# Fitting a minibinder around a phenylalanine

A phenylalanine stands out from a helical stretch rich in alanine and leucine on the target, a bacterial lipoprotein with a Yx(FWY)xxD motif. The binder has 92 residues in three helices. Every structure and binding effect described here comes from computer prediction, not from experiment.

Target sequence: MKTITAALAALLLSTAASFAAEAWKEAEVNGTKIYTDANGMTLYTYDKDEKGKTNCYDKCATNWPPLKAKAGAKADDEWSVVDRTDGTKMWAYDGKPVYTFIKDKKAGDVTGDGVAGVWHVVKAD

Starting binder: SIAEETMQEIRQSNQLAKQLEQQYKDQKLKQKLQKAQKLMQEFIKLYQQFKQLKQQGASKKERRKVMRQMRKVAAKLVKVQKEAIQILEELQ

Folding the sequences together gives this model.
Amino acid sequence: MKTITAALAALLLSTAASFAAEAWKEAEVNGTKIYTDANGMTLYTYDKDEKGKTNCYDKCATNWPPLKAKAGAKADDEWSVVDRTDGTKMWAYDGKPVYTFIKDKKAGDVTGDGVAGVWHVVKAD
Amino acid sequence: SIAEETMQEIRQSNQLAKQLEQQYKDQKLKQKLQKAQKLMQEFIKLYQQFKQLKQQGASKKERRKVMRQMRKVAAKLVKVQKEAIQILEELQ
């Protein structure tokens, strides 16, 4: 009886399920391949961030929501996990933390590219 | 890496699936466990290809192609394993 219960738990493949469910997607906008979140919303980097460290908090993070990484999320080739000071985690691409932009209203919007000269779309090349 | 942890989980699950296949005679369960084992073997082959590409310094495009294949196989495997779990629960 305990063996069957343990067998059911061991068959769940929870890590494989997390691996199969990407938090990002590739999309093409105006002939350029970019990265988006799972809903198709464009991802951006912030020049004032450091490799593996976000400096975007408070109003910055309100306007540019971090791409959240679930607790237990692990690095995945070009994608890594960055800790935030509130204990939450976010994704980084090539070590650069990534964000969406609140003024983008639908999939395919790239209105955050070039904002303040420090926000840039994440290209998937 | 999550791919390496997935690989470790799959190796453990494959051993259990073989044991359950020998223990139970239900044809629906056996068919699901056999399909799961084939998908696990496919994932293992893809994972080795991915590791070889990383070791060789292969391009991002080449690595992404294999990684996408690994994710597709993992998704199929998760579905088949959930079906096997449902059958196993019904046999209780």
């Amino acid at each position: 009886m305990k063996t069957i219960t343990a067998a059911l738990a061991a068959l769940l493949l929870s890590t494989a399920a997390s691996f199969a469910a990407e938090a990002w997607k590739e999309a093409e906008v105006n002939g350029t391949k970019i990265y988006t979140d799972a809903n198709g919303m464009t991802l951006y980097t912030y020049d004032k961030d450091e490799k593996g460290k976000t400096n975007c908090y408070d109003k910055c993070a309100t306007n540019w929501p971090p791409l959240k990484a679930k607790a237990g999320a692990k690095a995945d080739d070009e994608w890594s996990v960055v800790d935030r000071t509130d204990g939450t985690k976010m994704w980084a691409y090539d070590g650069k933390p990534v964000y969406t932009f609140i003024k983008d209203k639908k999939a395919g919007d790239v209105t955050g590219d070039g904002v303040a000269g420090v926000w840039h779309v994440v290209k998937a090349d | 890496s999550i791919a390496e942890e997935t690989m470790q989980e799959i190796r453990q699950s494959n051993q259990l699936a073989k044991q359950l296949e020998q223990q139970y005679k239900d044809q629906k369960l056996k068919q699901k466990l056999q399909k799961a084992q084939k998908l696990m073997q496919e994932f293992i082959k893809l994972y080795q290809q991915f590791k070889q590409l990383k070791q060789q310094g292969a391009s991002k495009k080449e690595r992404r192609k294999v990684m996408r294949q690994m994710r597709k196989v993992a998704a199929k495997l998760v579905k088949v394993q959930k079906e096997a779990i449902q059958i196993l629960e019904e046999l209780q």

That phenylalanine is the target's Phe19, which all three binder helices touch. The first and third also follow the target's leucine-rich stretch, while the second and third reach an acidic patch around its Asp77 and Glu78. Each trial is compared with the baseline, the best design so far.

## Trial 1: Ser13Tyr

Ser13Tyr is predicted to be tolerated, with no real change in rank. The serine only grazes the target's Ala10, Leu11 and Leu13, whereas the tyrosine rests against Leu13. The added packing brings no evident benefit, and the baseline stays.

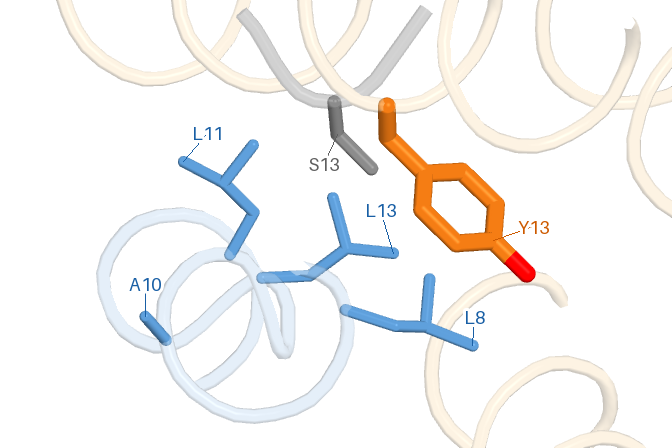
Ser13Tyr near the target's Ala10, Leu11 and Leu13, with the old side chain gray, the new one orange and target residues blue. Dashes in these pictures mark polar contacts in a single prediction; the text counts only contacts that most of the models share.

## Trial 2: Glu5Asp

Glu5Asp ranks higher and enters the baseline. Both acids lie against the target's Lys74 and form a salt bridge with it, so the contacts do not explain the gain. The shorter aspartate may hold that charge pair with less flexibility to lose.

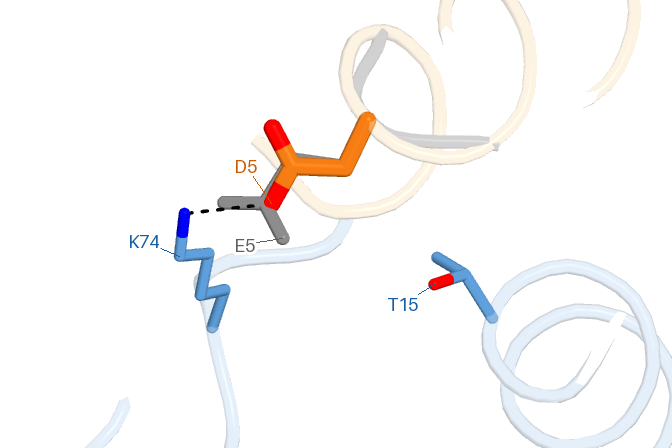
Glu5Asp beside the target's Thr15 and Lys74.

## Trial 3: Arg71Lys

Arg71Lys is predicted to be advantageous and is kept. Like arginine, lysine packs against the target's Phe19 and Glu22, hydrogen-bonds to the Phe19 backbone and forms salt bridges with Glu22 and Asp76. It also reaches the target's Ala20, suggesting that the slimmer tip fits more closely.

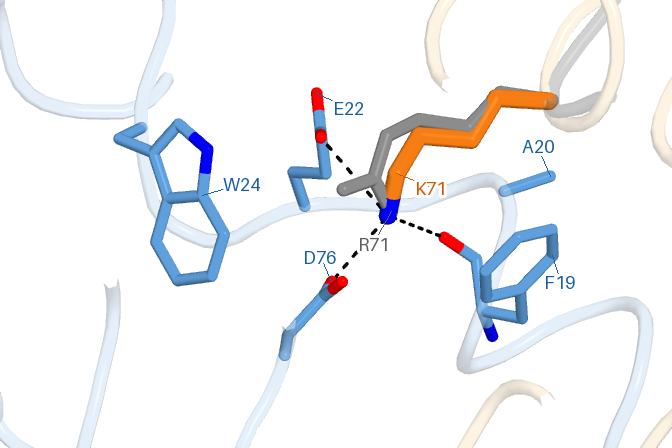
Arg71Lys among the target's Phe19, Ala20, Glu22 and Asp76.

## Trial 4: Phe43Val, Lys54Asn and Arg63Lys

Together, Phe43Val, Lys54Asn and Arg63Lys rank far lower and are dropped. In the baseline, Phe43 lies against the target's Phe19, Arg63 forms a salt bridge with the target's Asp77, and Lys54 brushes that aspartate. The variant has no reliable docked structure. Losing the aromatic ring is a plausible cause, but no replacement is tested alone.

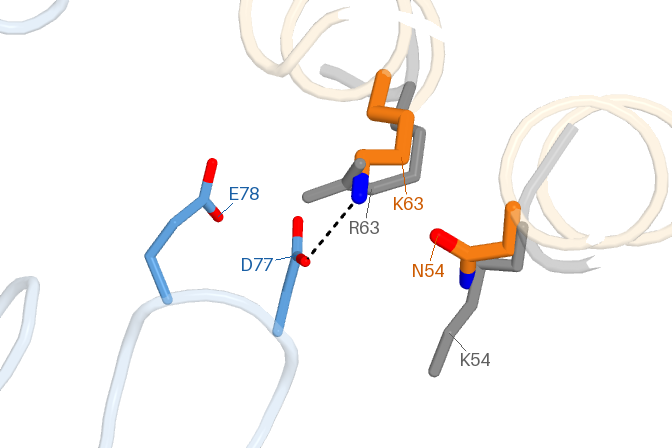
Arg63Lys and Lys54Asn near the target's Asp77 and Glu78.

## Trial 5: Lys60Arg, Gln81Leu and Gln92Leu

Lys60Arg, Gln81Leu and Gln92Leu are predicted to be damaging as a set, so none is kept. Arg60 retains the salt bridge to the target's Asp94, adds one to Glu78 and hydrogen-bonds to Tyr93. Leu81 keeps the target's Leu13 but loses Leu11, including a backbone hydrogen bond, while Leu92 still touches the target's Ile4. Among other losses, the binder's Arg64 parts from the target's Glu26. The blame cannot be assigned.

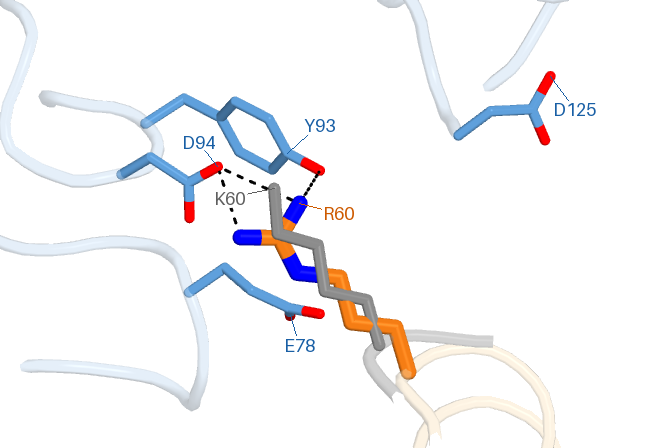
Lys60Arg beside the target's Glu78, Tyr93 and Asp94.

## Trial 6: Ala3Gly

Ala3Gly ranks far lower, leaving the baseline unchanged. The alanine's methyl group touches the target's Phe19; with glycine, the binder cannot be placed with confidence. Glycine removes that methyl and tends to loosen helices, and either effect could matter.

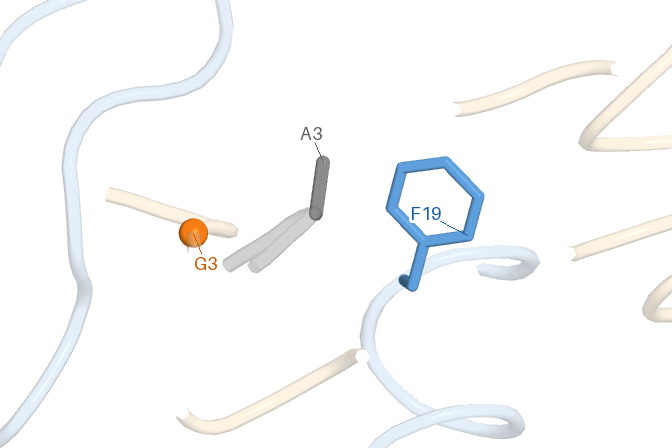
Ala3Gly beside the target's Phe19, with the variant laid onto the earlier design's pose.

## Trial 7: Leu88Met

Leu88Met is predicted to be tolerated, without displacing the baseline. Leucine contacts the target's Ile4 and Leu8, and methionine contacts Leu8 and Leu11. One hydrophobic contact seems to make up for another.

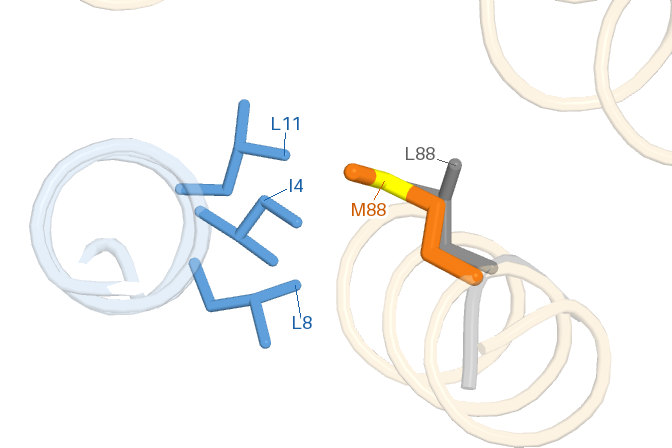
Leu88Met near the target's Ile4, Leu8 and Leu11.

## Trial 8: Gln81Glu

With Gln81Glu the rank is essentially unchanged, and glutamine stays. Its amide hydrogen-bonds to the backbone of the target's Leu11, and its side chain lies against Leu11 and Leu13. Glutamate makes no lasting target contact, so those interactions appear dispensable.

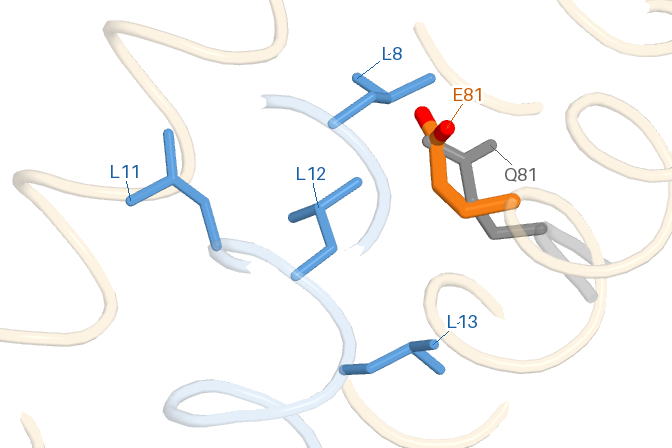
Gln81Glu near the target's Leu11 and Leu13.

## Trial 9: Glu9Met

Glu9Met is predicted to be severely damaging and is discarded. Glutamate hydrogen-bonds to the backbone of the target's Ser14, Thr15 and Ala16, and to the Thr15 side chain. Methionine instead packs against Leu11, Leu12 and Ala16, and the binder's Leu16 loses the target's Ala7, Ala10 and Leu11. The carboxylate probably caps the start of a target helix, where backbone NH groups need acceptors.

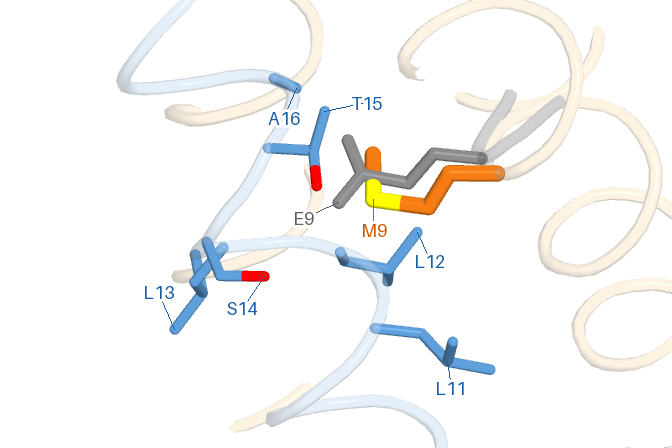
Glu9Met beside the target's Leu11 through Ala16.

## Trial 10: Leu88Ile

Leu88Ile ranks level with the baseline and is not adopted. Isoleucine keeps the target's Leu8 but loses Ile4, and the binder's Glu89 also leaves Leu8. As with methionine, the exact hydrophobic shape seems to matter little here.

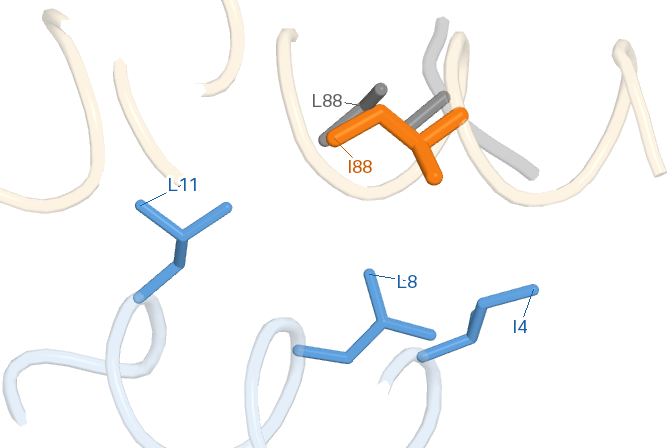
Leu88Ile near the target's Ile4, Leu8 and Leu11.

## Trial 11: Ile2Pro

Ile2Pro ranks far lower, so isoleucine stays. It packs against the target's Ser18, Phe19 and Asp76 and shares a backbone hydrogen bond with Ala75. Proline touches only Lys74 and Asp76, and the binder's Asp5 and Phe50 also lose packing. Proline's lack of a backbone NH and its poorer reach toward Phe19 may both contribute.

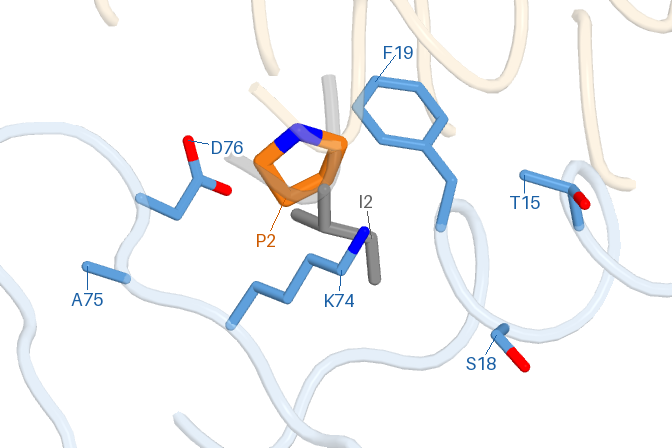
Ile2Pro among the target's Ser18, Phe19, Lys74, Ala75 and Asp76.

## Trial 12: Glu9Leu

Glu9Leu is predicted to be severely damaging and is set aside. No dependable bound arrangement emerges. Like methionine, leucine cannot reproduce the side-chain hydrogen bonds to the target's Ser14, Thr15 and Ala16, supporting the idea that this spot needs an acceptor.

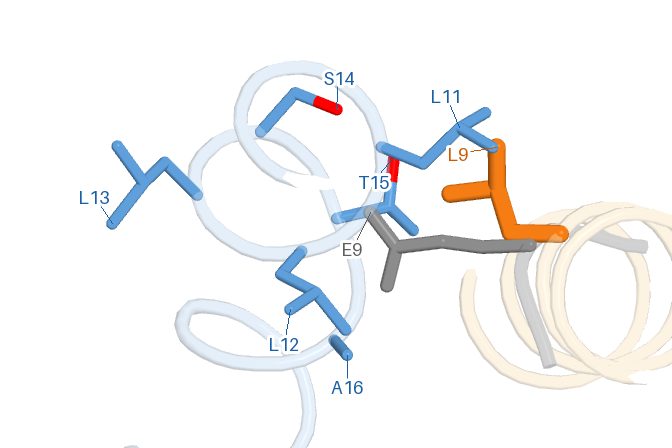
Glu9Leu beside the target's Leu11 through Ala16.

## Trial 13: Lys60Leu

Lys60Leu ranks lower and is not kept. Leucine still leans on the target's Glu78 but loses the salt bridge to Asp94. Charge probably helps here, though it may not suffice: the arginine-containing set also ranks lower, and both variants separate the binder's Arg64 from the target's Glu26.

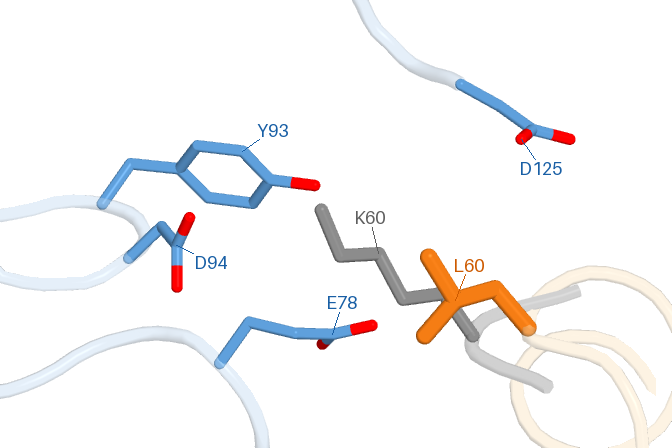
Lys60Leu beside the target's Glu78 and Asp94.

## Trial 14: Lys61Arg, Arg68Lys and Gln81Asn

The combination of Lys61Arg, Arg68Lys and Gln81Asn ranks higher, and all three join the baseline. Arg61 just reaches the target's Asp125, where lysine has no lasting contact. Lys68 preserves the salt bridge to the target's Glu26, and Asn81 preserves glutamine's contacts with Leu11 and Leu13. The binder's Lys71 loses its hydrogen bond to the target's Phe19. These shifts neither explain the gain nor single out a replacement.

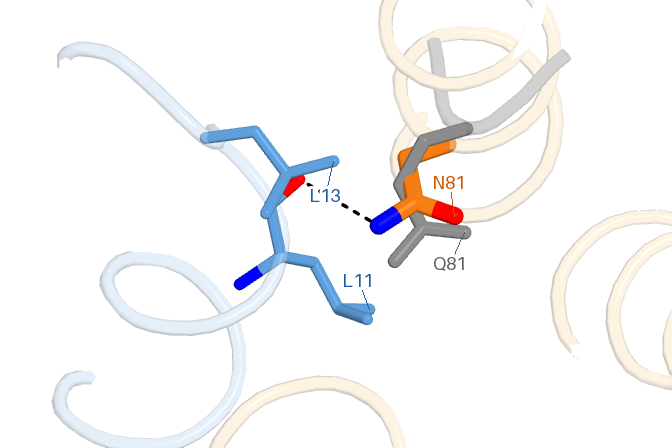
Gln81Asn beside the target's Leu11 and Leu13.

## Trial 15: Asp5Asn

Asp5Asn is predicted to be damaging, and aspartate remains. The similarly sized but neutral asparagine loses the salt bridge and only skims the target's Lys74 and Thr15. The binder's Arg64 also loses the target's Asp125. Negative charge appears to matter at position 5.

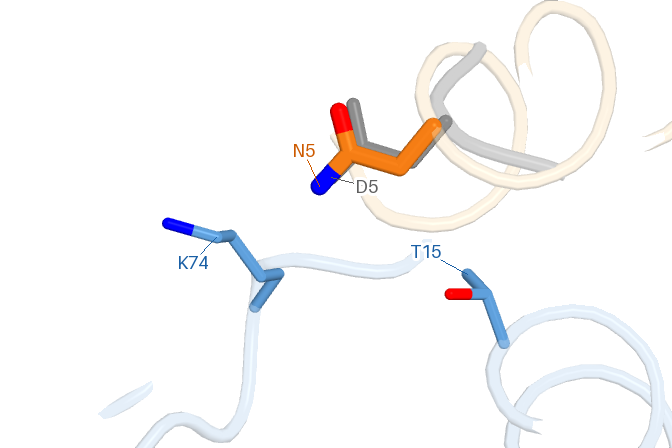
Asp5Asn beside the target's Thr15 and Lys74.

## Trial 16: Met67Leu

Met67Leu is predicted to be advantageous and is carried forward. Both side chains rest on the target's Phe19, while a salt bridge to the target's Glu78 passes from the binder's Arg63 to Arg64. The less flexible leucine may seat the ring better, though the contacts do not establish this.

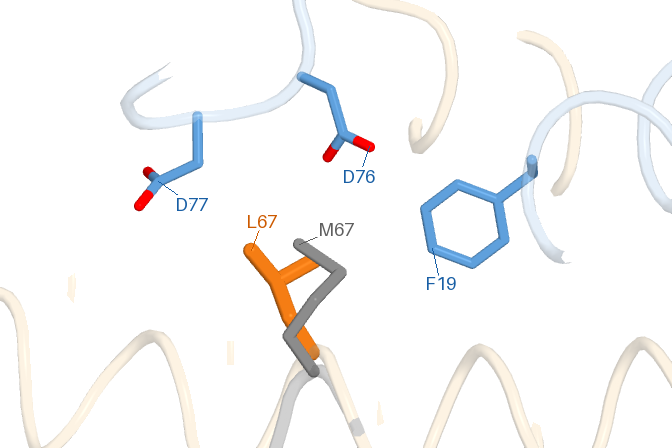
Met67Leu near the target's Phe19, Asp76 and Asp77.

## The resulting design

The best design carries Glu5Asp, Lys61Arg, Met67Leu, Arg68Lys, Arg71Lys and Gln81Asn. It ranks far higher than the start, and its interface is predicted with confidence.

Final binder: SIAEDTMQEIRQSNQLAKQLEQQYKDQKLKQKLQKAQKLMQEFIKLYQQFKQLKQQGASKRERRKVLKQMKKVAAKLVKVNKEAIQILEELQ

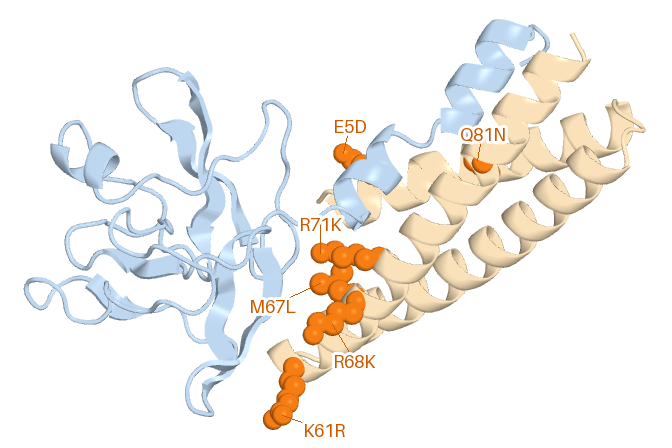
The final complex, with the target pale blue, the binder pale orange and changed side chains as orange spheres.

## What this target wants

The predictions favor a close hydrophobic enclosure for the target's Phe19, built from the binder's Ile2, Ala3, Phe43, Leu67 and Met70, with Lys71 at its edge. They favor glutamate at binder position 9 for the target's exposed backbone, and aspartate at 5 opposite the target's Lys74. The binder's Lys60, Arg63, Arg64 and Lys68 supply positive charge to the target's acidic surface, although only Lys60 is probed alone.

Along the target's leucine-rich stretch the predictions are more forgiving: binder positions 13, 81 and 88 each accept alternatives. They disfavor proline at 2, glycine at 3, a neutral amide at 5, and hydrophobic replacements at 9 or 60.